# Replacements in an antibody Fv against a plasmid maintenance system killer protein

Target, the plasmid maintenance system killer from Acetobacteraceae: MEIDSIAHKGLRRFFETGNAKGLVGDINRLRKMLAFIDAAGSLEELSVPPNYGLHPLTGDRAGTWSMTVTKNWRLTFRVSEAGALLDMTLEDYHGS

Starting Fv: VH: QVQLVQSGAEVKKPGASVKVSCKASGYSVDNSSINWVRQAPGQGLEWMGEIEFENGKTYYDEKFQGRVTMTRDTSISTAYMELSRLRSDDTAVYYCARRPGRPSSSFIYWGQGTTVTVSS VL: DIQMTQSPSFLSASVGDRVTITCRASQSISNYLAWYQQKPEKAPKRLIYKASSLQSGVPSRFSGSGSGTEFTLTISSLQPEDFATYYCQQYDSRPWTFGQGTKLEIK

Co-folded model of the target and the binder:
């Protein structure tokens, strides 16, 4: 799926250049997740690896999807009608 | 929903200028560029130039250098293309198109087009 | 500038036919090639990016292949709604350039 926009500046630099300055967490896992997302053809394909934990958020966050980077970090994004990923960011997760 | 909405059709005389607007919605515009592509009647697609929304940096095709000016107003998420010293062969449909904020990306979203007719 | 040359310029085919359109770049563009469909009086619609990646919502009968300088768009079983003009476009380096287009008519 095409990553259209990345709201997190450190993540954008990492995705575009490989430079991880300003990122926290498991950089190797994040690299693999981004490569997998870039190669996947649909949200259904993104949901196949159970350890990525793809799920939609609810309530005030409806329309946003979440994937698990680490225990404490989530990769979140919206999906456009053209199937592109919008406003991708890293979020600090402290439980539900 | 990502959307690009352009200003309405224009009729101009040779030697005049035209300014076409492109309002973007449904995403954070700071992470993308707006490209302008025109199509003369019965002809193919012709890239005119691009403006990066975050920094206002522009890139113009050599054919239009000196006649085209691209600007943006971040407060209303709108890009503009102004073409001066119009000739009859500038009669075309002018599209804005969004390129994702990546170096190697193509046009995923298009405006509806703005018909500009240049006639005496 | 990178020149893009499409072949054929005009194509007539029947519903159910397999159709192939080719695009040649004047220098290597790696896989930075997109295919667009344009119907009369409408904006172009992107079908394929990165030479072979199908945009979501585009029917699976469309496929793209190639890298470097030679690229193809294939429609495996032509449908009536596929009547349109098709453009390739390179996005390896500015200026971004398009092929001249292929007009596809359904018999």
């Amino acid at each position: 799926m095409e990553i259209d926009s990345i709201a997190h500046k450190g993540l954008r630099r990492f995705f575009e250049t490989g430079n991880a300055k300003g990122l926290v967490g498991d950089i190797n896992r994040l690299r693999k997740m981004l490569a997998f997302i870039d190669a996947a053809g649909s949200l259904e394909e993104l949901s196949v690896p159970p350890n990525y934990g793809l799920h939609p958020l609810t309530g005030d966050r409806a329309g946003t999807w979440s994937m698990t980077v680490t225990k404490n970090w989530r990769l979140t994004f919206r999906v456009s009608e053209a199937g592109a990923l919008l406003d991708m960011t890293l979020e600090d997760y402290h439980g539900s | 929903q990502v959307q690009l909405v352009q200003s309405g059709a224009e009729v101009k005389k040779p030697g005049a200028s035209v300014k076409v607007s492109c309002k973007a919605s449904g995403y954070s515009v700071d992470n993308s560029s707006i490209n302008w592509v025109r199509q003369a009647p019965g002809q193919g697609l012709e890239w005119m130039g691009e403006i990066e929304f975050e920094n206002g940096k522009t890139y113009y095709d050599e054919k239009f250098q000196g006649r085209v000016t691209m600007t943006r107003d971040t407060s209303i998420s709108t890009a503009y293309m102004e073409l001066s010293r119009l000739r009859s062969d500038d009669t075309a449909v002018y599209y804005c198109a969004r390129r994702p904020g990546r170096p190697s990306s193509s046009f995923i979203y298009w405006g509806q087009g703005t018909t500009v007719t240049v006639s005496s | 500038d990178i020149q893009m040359t499409q072949s054929p310029s005009f194509l007539s085919a029947s519903v159910g036919d397999r159709v192939t359109i080719t695009c040649r770049a004047s220098q290597s563009i790696s896989n930075y090639l997109a295919w667009y469909q344009q119907k009369p009086e409408k904006a172009p619609k992107r079908l394929i990016y990165k030479a072979s990646s199908l945009q979501s919502g585009v029917p699976s009968r469309f496929s793209g292949s190639g890298s470097g300088t030679e690229f193809t768009l294939t429609i495996s079983s032509l449908q009536p709604e596929d009547f349109a003009t098709y453009y390739c476009q390179q996005y390896d380096s500015r200026p971004w350039t398009f092929g001249q287009g292929t007009k596809l008519e359904i018999k």

The site comprised the target's N-terminal stretch from Glu2 to His8, helical residues including Lys9, Arg12, Phe15, Glu16 and Asp38, and a patch between Arg78 and Asp87. All structures and binding outcomes here were predicted computationally, and none was measured.

Binder residues are marked heavy or light, and unmarked residues belong to the target. Numbering is sequential along each chain. Each mutant was built from and compared with the template, the best design up to that point.

## Heavy E54Q and R98K

Predicted affinity fell with heavy E54Q and R98K. In the template, heavy Arg98 formed a salt bridge with Asp4, and heavy Glu54 grazed Arg12. The mutant could not be placed reliably. Lysine kept the charge but may have lacked arginine's reach, although neither replacement was tested alone.

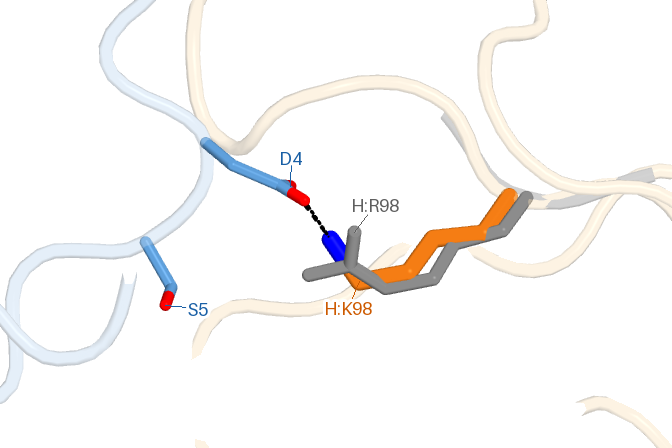
Heavy R98K near Asp4 and Ser5, with the old side chain gray, the new one orange and target residues blue. Only one of the repeated predictions is pictured each time, with dashes for its possible hydrogen bonds; the text follows the consensus of the predictions, so the two can differ.

## Heavy S28T, G101V and I108L

The mutant carrying heavy S28T, G101V and I108L was predicted to bind more tightly and became the template. The old residues had only brushed the target. Heavy Thr28 now lay against Ala7 and hydrogen-bonded to Asp87, while heavy Leu108 met Ala82. In CDR-H3, heavy Val101 made backbone hydrogen bonds with Ile3 and Asp4 and rested along Asp4 to Ile6. Closer packing at any of these positions could have contributed.

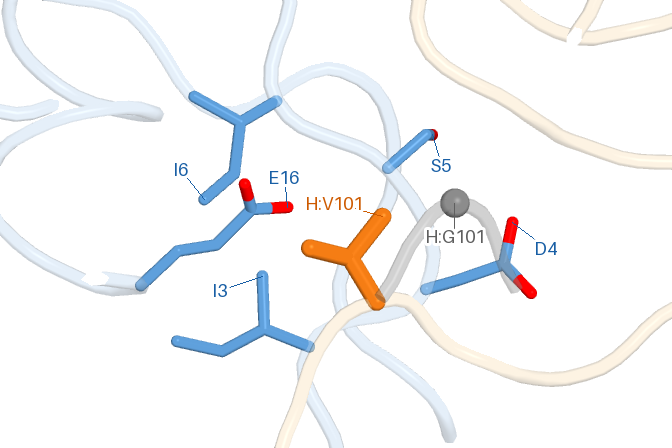
Heavy G101V beside Ile3 to Ile6 and Glu16.

## Heavy D30N and R98G

With heavy D30N and R98G, predicted binding was far weaker, and no dependable pose emerged. Heavy Asp30 had made no lasting contact, whereas heavy Arg98 had held both the carboxylate and the backbone of Asp4. Removing the arginine was therefore the likelier cause.

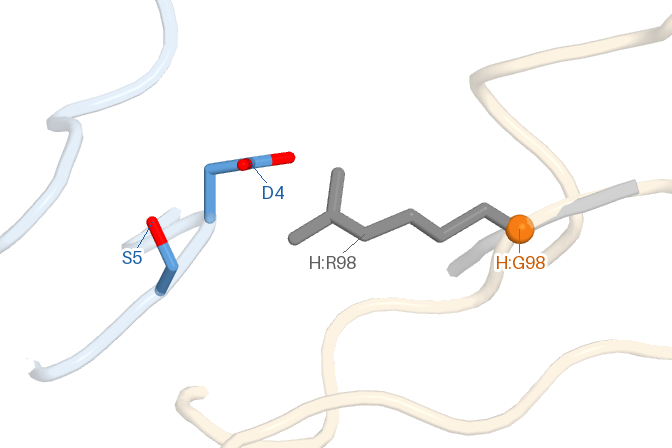
Heavy R98G overlaid on the template's pose, near Asp4 and Ser5.

## Heavy V101G and light S53T

Heavy V101G with light S53T lowered predicted affinity. The glycine kept the backbone bond to Asp4 but lost that to Ile3, along with valine's packing. Neighboring heavy Arg102 also let go of Ile3. Light position 53 had no stable contact in either form, which pointed to the missing valine.

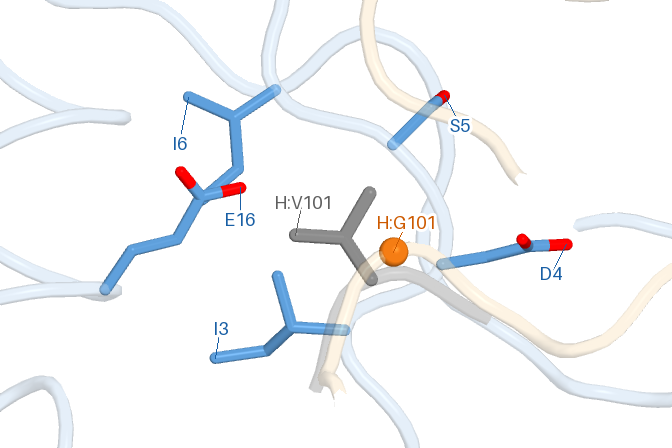
Heavy V101G with Ile3 to Ile6 and Glu16.

## Heavy T28D and N31D

Heavy T28D and N31D gave a mutant predicted to bind more weakly. In CDR-H1, heavy Asp28 lost threonine's contact with Ala7 and put a negative charge beside Asp87. Heavy Asp31 formed a salt bridge with Arg12, where asparagine had hydrogen-bonded, but also sat near Glu16. Repulsion, together with the loss of heavy Val101's backbone bonds, may have outweighed the new bridge.

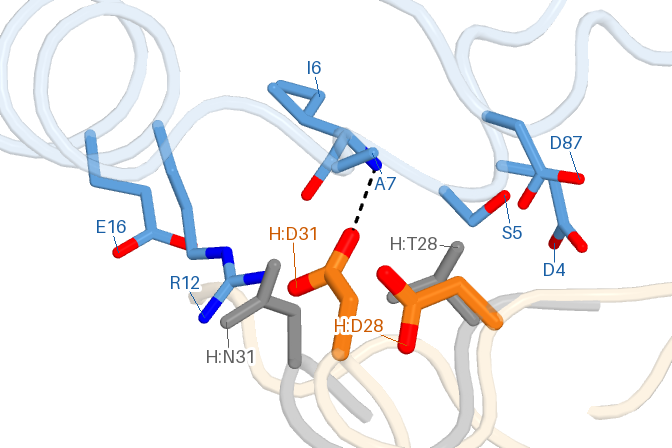
Heavy N31D and T28D among Ile6, Ala7, Arg12, Glu16 and Asp87.

## Heavy G26Y, Y27L and R102H

With heavy G26Y, Y27L and R102H, predicted affinity fell sharply, and the mutant's position was uncertain. Heavy Gly26 had bonded to Arg78 through its backbone, and heavy Tyr27 had skimmed the surface. Heavy Arg102 had paired with Asp38 while touching Ile3 and Leu34. A shorter, mostly neutral histidine would probably lose that salt bridge, though the effects could not be separated.

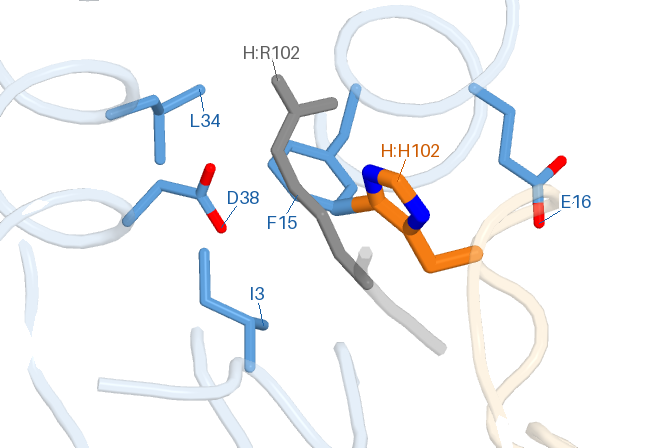
Heavy R102H with Ile3, Phe15, Glu16, Leu34 and Asp38.

## Heavy N31Y and P100A, light S93V

After heavy N31Y, heavy P100A and light S93V, predicted binding was weaker. Heavy Tyr31 exchanged asparagine's hydrogen bonds to Ile6 and Arg12 for packing along Ala7, His8, Lys9 and Arg12. Heavy Ala100 kept proline's contact with Glu2 and added Asp4, while light position 93 stayed uninvolved. Heavy Arg102 lost Ile3, perhaps because removing proline loosened the loop.

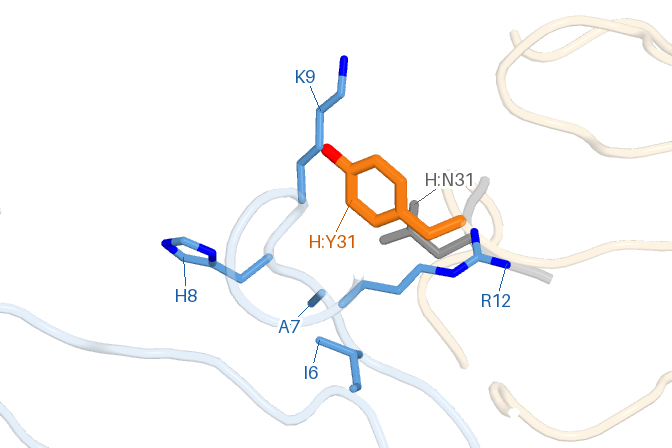
Heavy N31Y beside Ile6 to Lys9 and Arg12.

## Heavy T28S, P100A and V101G

Combining heavy T28S, P100A and V101G reduced predicted affinity. Heavy Ser28 retained only its backbone bond to Asp87, and heavy Gly101 only its backbone bond to Asp4. Heavy Ala100 still touched Glu2. The smaller side chains appeared to sacrifice useful packing from Asp4 to Ala7.

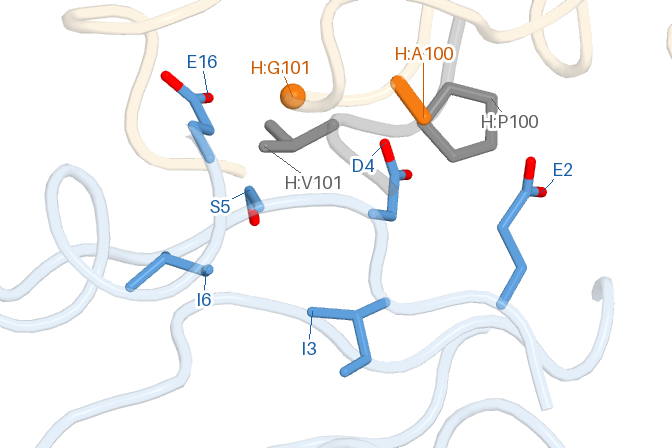
Heavy V101G and P100A with Glu2 to Ile6 and Glu16.

## Heavy N31Y and P100Y

The heavy N31Y and P100Y mutant was predicted to bind much more weakly. No trustworthy structure showed what became of heavy Asn31's hydrogen bonds or heavy Pro100's contact with Glu2. Because heavy Tyr31 had been accommodated earlier, suspicion fell on the bulky ring replacing proline.

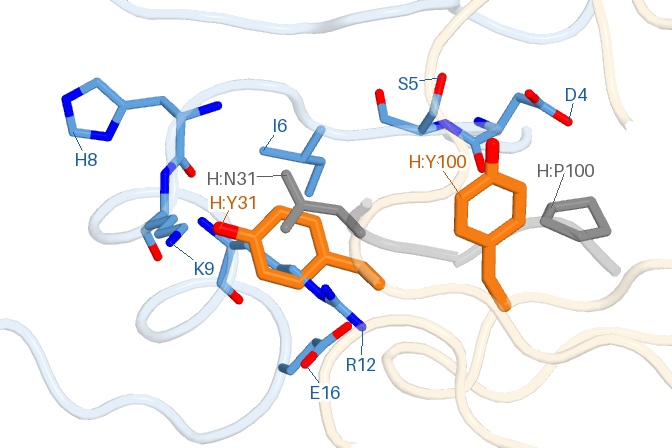
Heavy N31Y and P100Y superimposed on the template's pose, near Asp4, Ile6, Arg12 and Glu16.

## Heavy D30W and V101N, light Y49Q

Heavy D30W, heavy V101N and light Y49Q caused a large fall in predicted affinity and left the pose unresolved. Heavy Asp30 had lacked a steady partner, light Tyr49 had leaned on Glu2, and heavy Val101 had covered Asp4 to Ile6. Polar asparagine may have substituted poorly for valine, but the other replacements could have shared the blame.

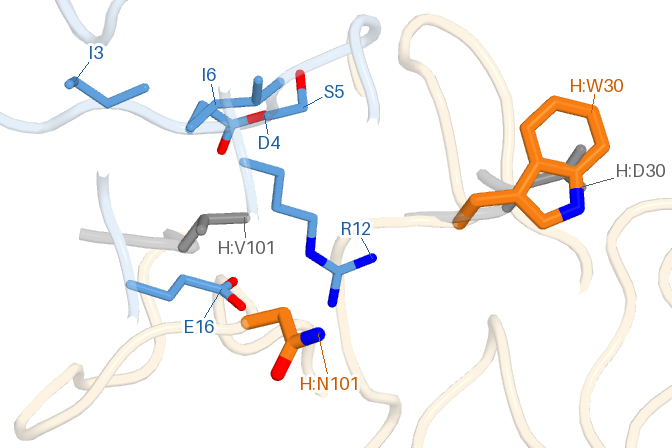
Heavy V101N and D30W placed on the template's pose, with Ile3 to Ile6, Arg12 and Glu16.

## Heavy V101G and S106A

With heavy V101G and S106A, the Fv was predicted to bind more weakly. Heavy Ala106 gave up only a marginal contact with Glu2. Heavy Gly101 again lost valine's packing, and heavy Arg102 withdrew from Ile3 and Leu34. This recurrence alongside different replacements strengthened the case for valine.

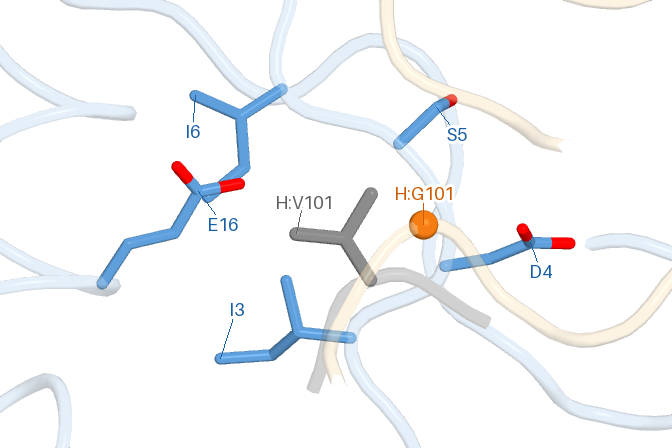
Heavy V101G near Ile3 to Ile6 and Glu16.

## Heavy R98H and R102V

Heavy R98H and R102V made predicted binding far weaker, and the complex could not be modelled with confidence. The two arginines had formed salt bridges with Asp4 and Asp38, respectively. Neither histidine nor valine offers the same length or steady positive charge, so both bridges were probably lost.

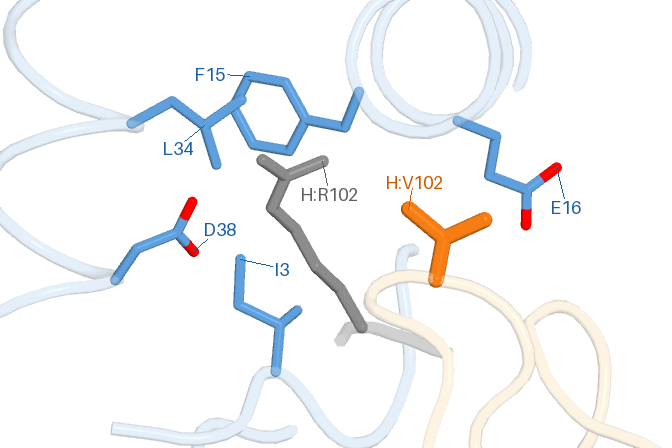
Heavy R102V laid onto the template's pose, with Ile3, Phe15, Glu16, Leu34 and Asp38.

## Heavy N31Y and S33Q

With heavy N31Y and S33Q, predicted affinity rose, and both were carried forward. Heavy Tyr31 again traded hydrogen bonds for broad contact with Ala7, His8, Lys9 and Arg12; the long side chains of lysine and arginine can offer nonpolar surface to a ring. Heavy position 33 made no persistent contact before or after. The earlier heavy Tyr31 mutants may have suffered from losing heavy Pro100, although indirect help from heavy Gln33 was also possible.

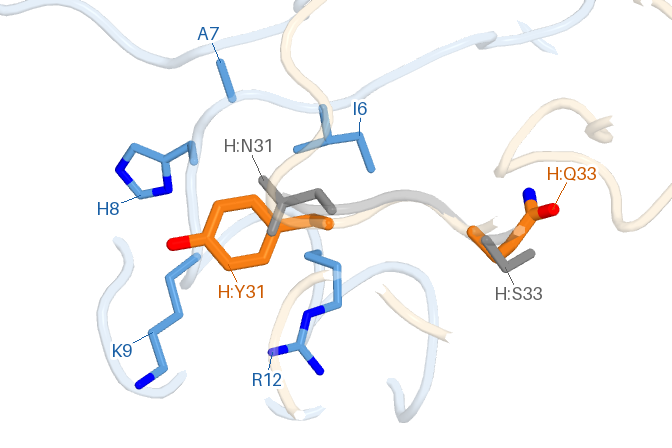
Heavy N31Y and S33Q with Ile6 to Lys9 and Arg12.

## Heavy S104K and light Y32N

The mutant with heavy S104K and light Y32N was predicted to bind more tightly and became the template. Neither position, in CDR-H3 and CDR-L1 respectively, held a lasting contact in either form. Elsewhere, heavy Glu54 gained a salt bridge with Lys9 and heavy Pro100 reached Asp4, while heavy Arg98 and Val101 each lost a hydrogen bond to the target's backbone. The contacts did not clearly explain the gain, which was presumably indirect.

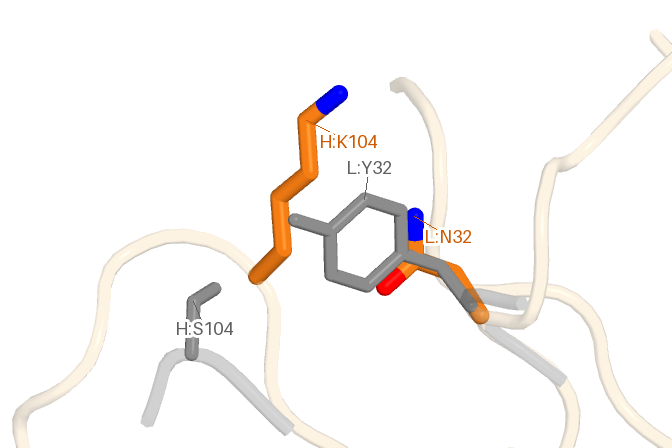
Heavy S104K and light Y32N, with no target residue near enough to be drawn.

## Light Y49T and S56P

Light Y49T and S56P left predicted affinity about unchanged, and the template was kept. Light Thr49, in the framework, lost tyrosine's contact with Glu2, while light Pro56 grazed Ala82 and Gly83 as serine had. The tyrosine's packing therefore seemed to contribute little.

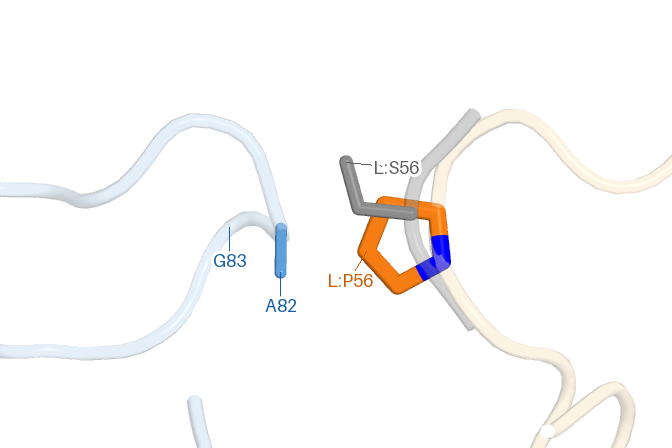
Light S56P beside Ala82 and Gly83.

## Heavy Y27H, E54N and R102Y

After heavy Y27H, E54N and R102Y, predicted affinity fell steeply. Heavy position 27 remained at the fringe of the interface. In CDR-H2, heavy Asn54 lost glutamate's salt bridges with Lys9 and Arg12. Heavy Tyr102 lay against Ile3, Phe15 and Asp38 but could not replace arginine's charge pairing with Asp38. The added packing apparently did not make up for the missing salt bridges.

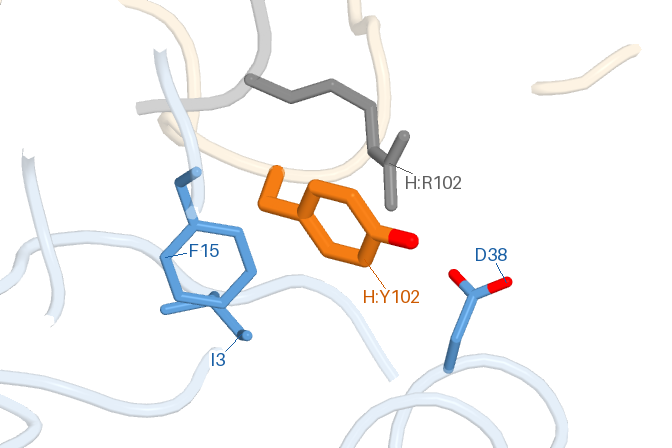
Heavy R102Y with Ile3, Phe15 and Asp38.

## The resulting Fv and the target's preferences

Best design overall: VH: QVQLVQSGAEVKKPGASVKVSCKASGYTVDYSQINWVRQAPGQGLEWMGEIEFENGKTYYDEKFQGRVTMTRDTSISTAYMELSRLRSDDTAVYYCARRPVRPKSSFLYWGQGTTVTVSS VL: DIQMTQSPSFLSASVGDRVTITCRASQSISNNLAWYQQKPEKAPKRLIYKASSLQSGVPSRFSGSGSGTEFTLTISSLQPEDFATYYCQQYDSRPWTFGQGTKLEIK

This Fv carried heavy S28T, N31Y, S33Q, G101V, S104K and I108L, together with light Y32N. Its predicted binding was far stronger than that of the starting Fv, and its interface was modelled with moderate confidence.

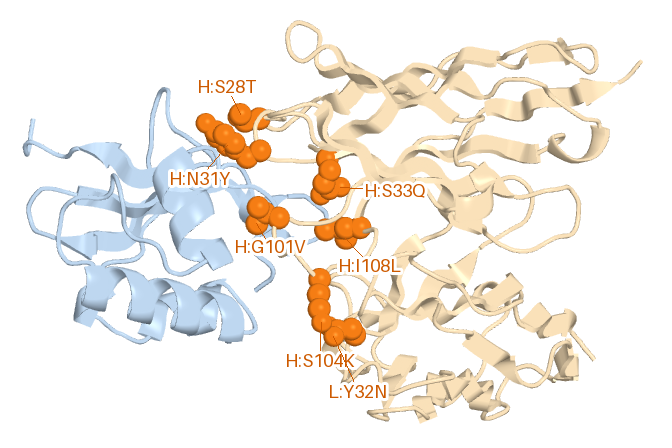
The whole final complex, with the target pale blue, the binder pale orange and side chains that differ from the start as orange spheres.

The predictions favored a heavy chain that matched the target's charges: arginine at heavy 98 and 102 facing Asp4 and Asp38, and glutamate at heavy 54 facing Lys9 and Arg12. They also favored close packing along the N-terminal stretch, with proline at heavy 100, a compact nonpolar valine at heavy 101, and threonine at heavy 28 between Ala7 and Asp87. Tyrosine at heavy 31 was favored in the company of heavy Gln33 and Pro100, while light positions 49 and 56 appeared tolerant.

Since every mutant combined replacements, these assignments are inferences. On that basis, the changes to avoid were replacing either arginine, neutralizing heavy Glu54, placing acidic residues at heavy 28 and 31 near Asp87 and Glu16, exchanging heavy Pro100, and making heavy Val101 smaller or polar.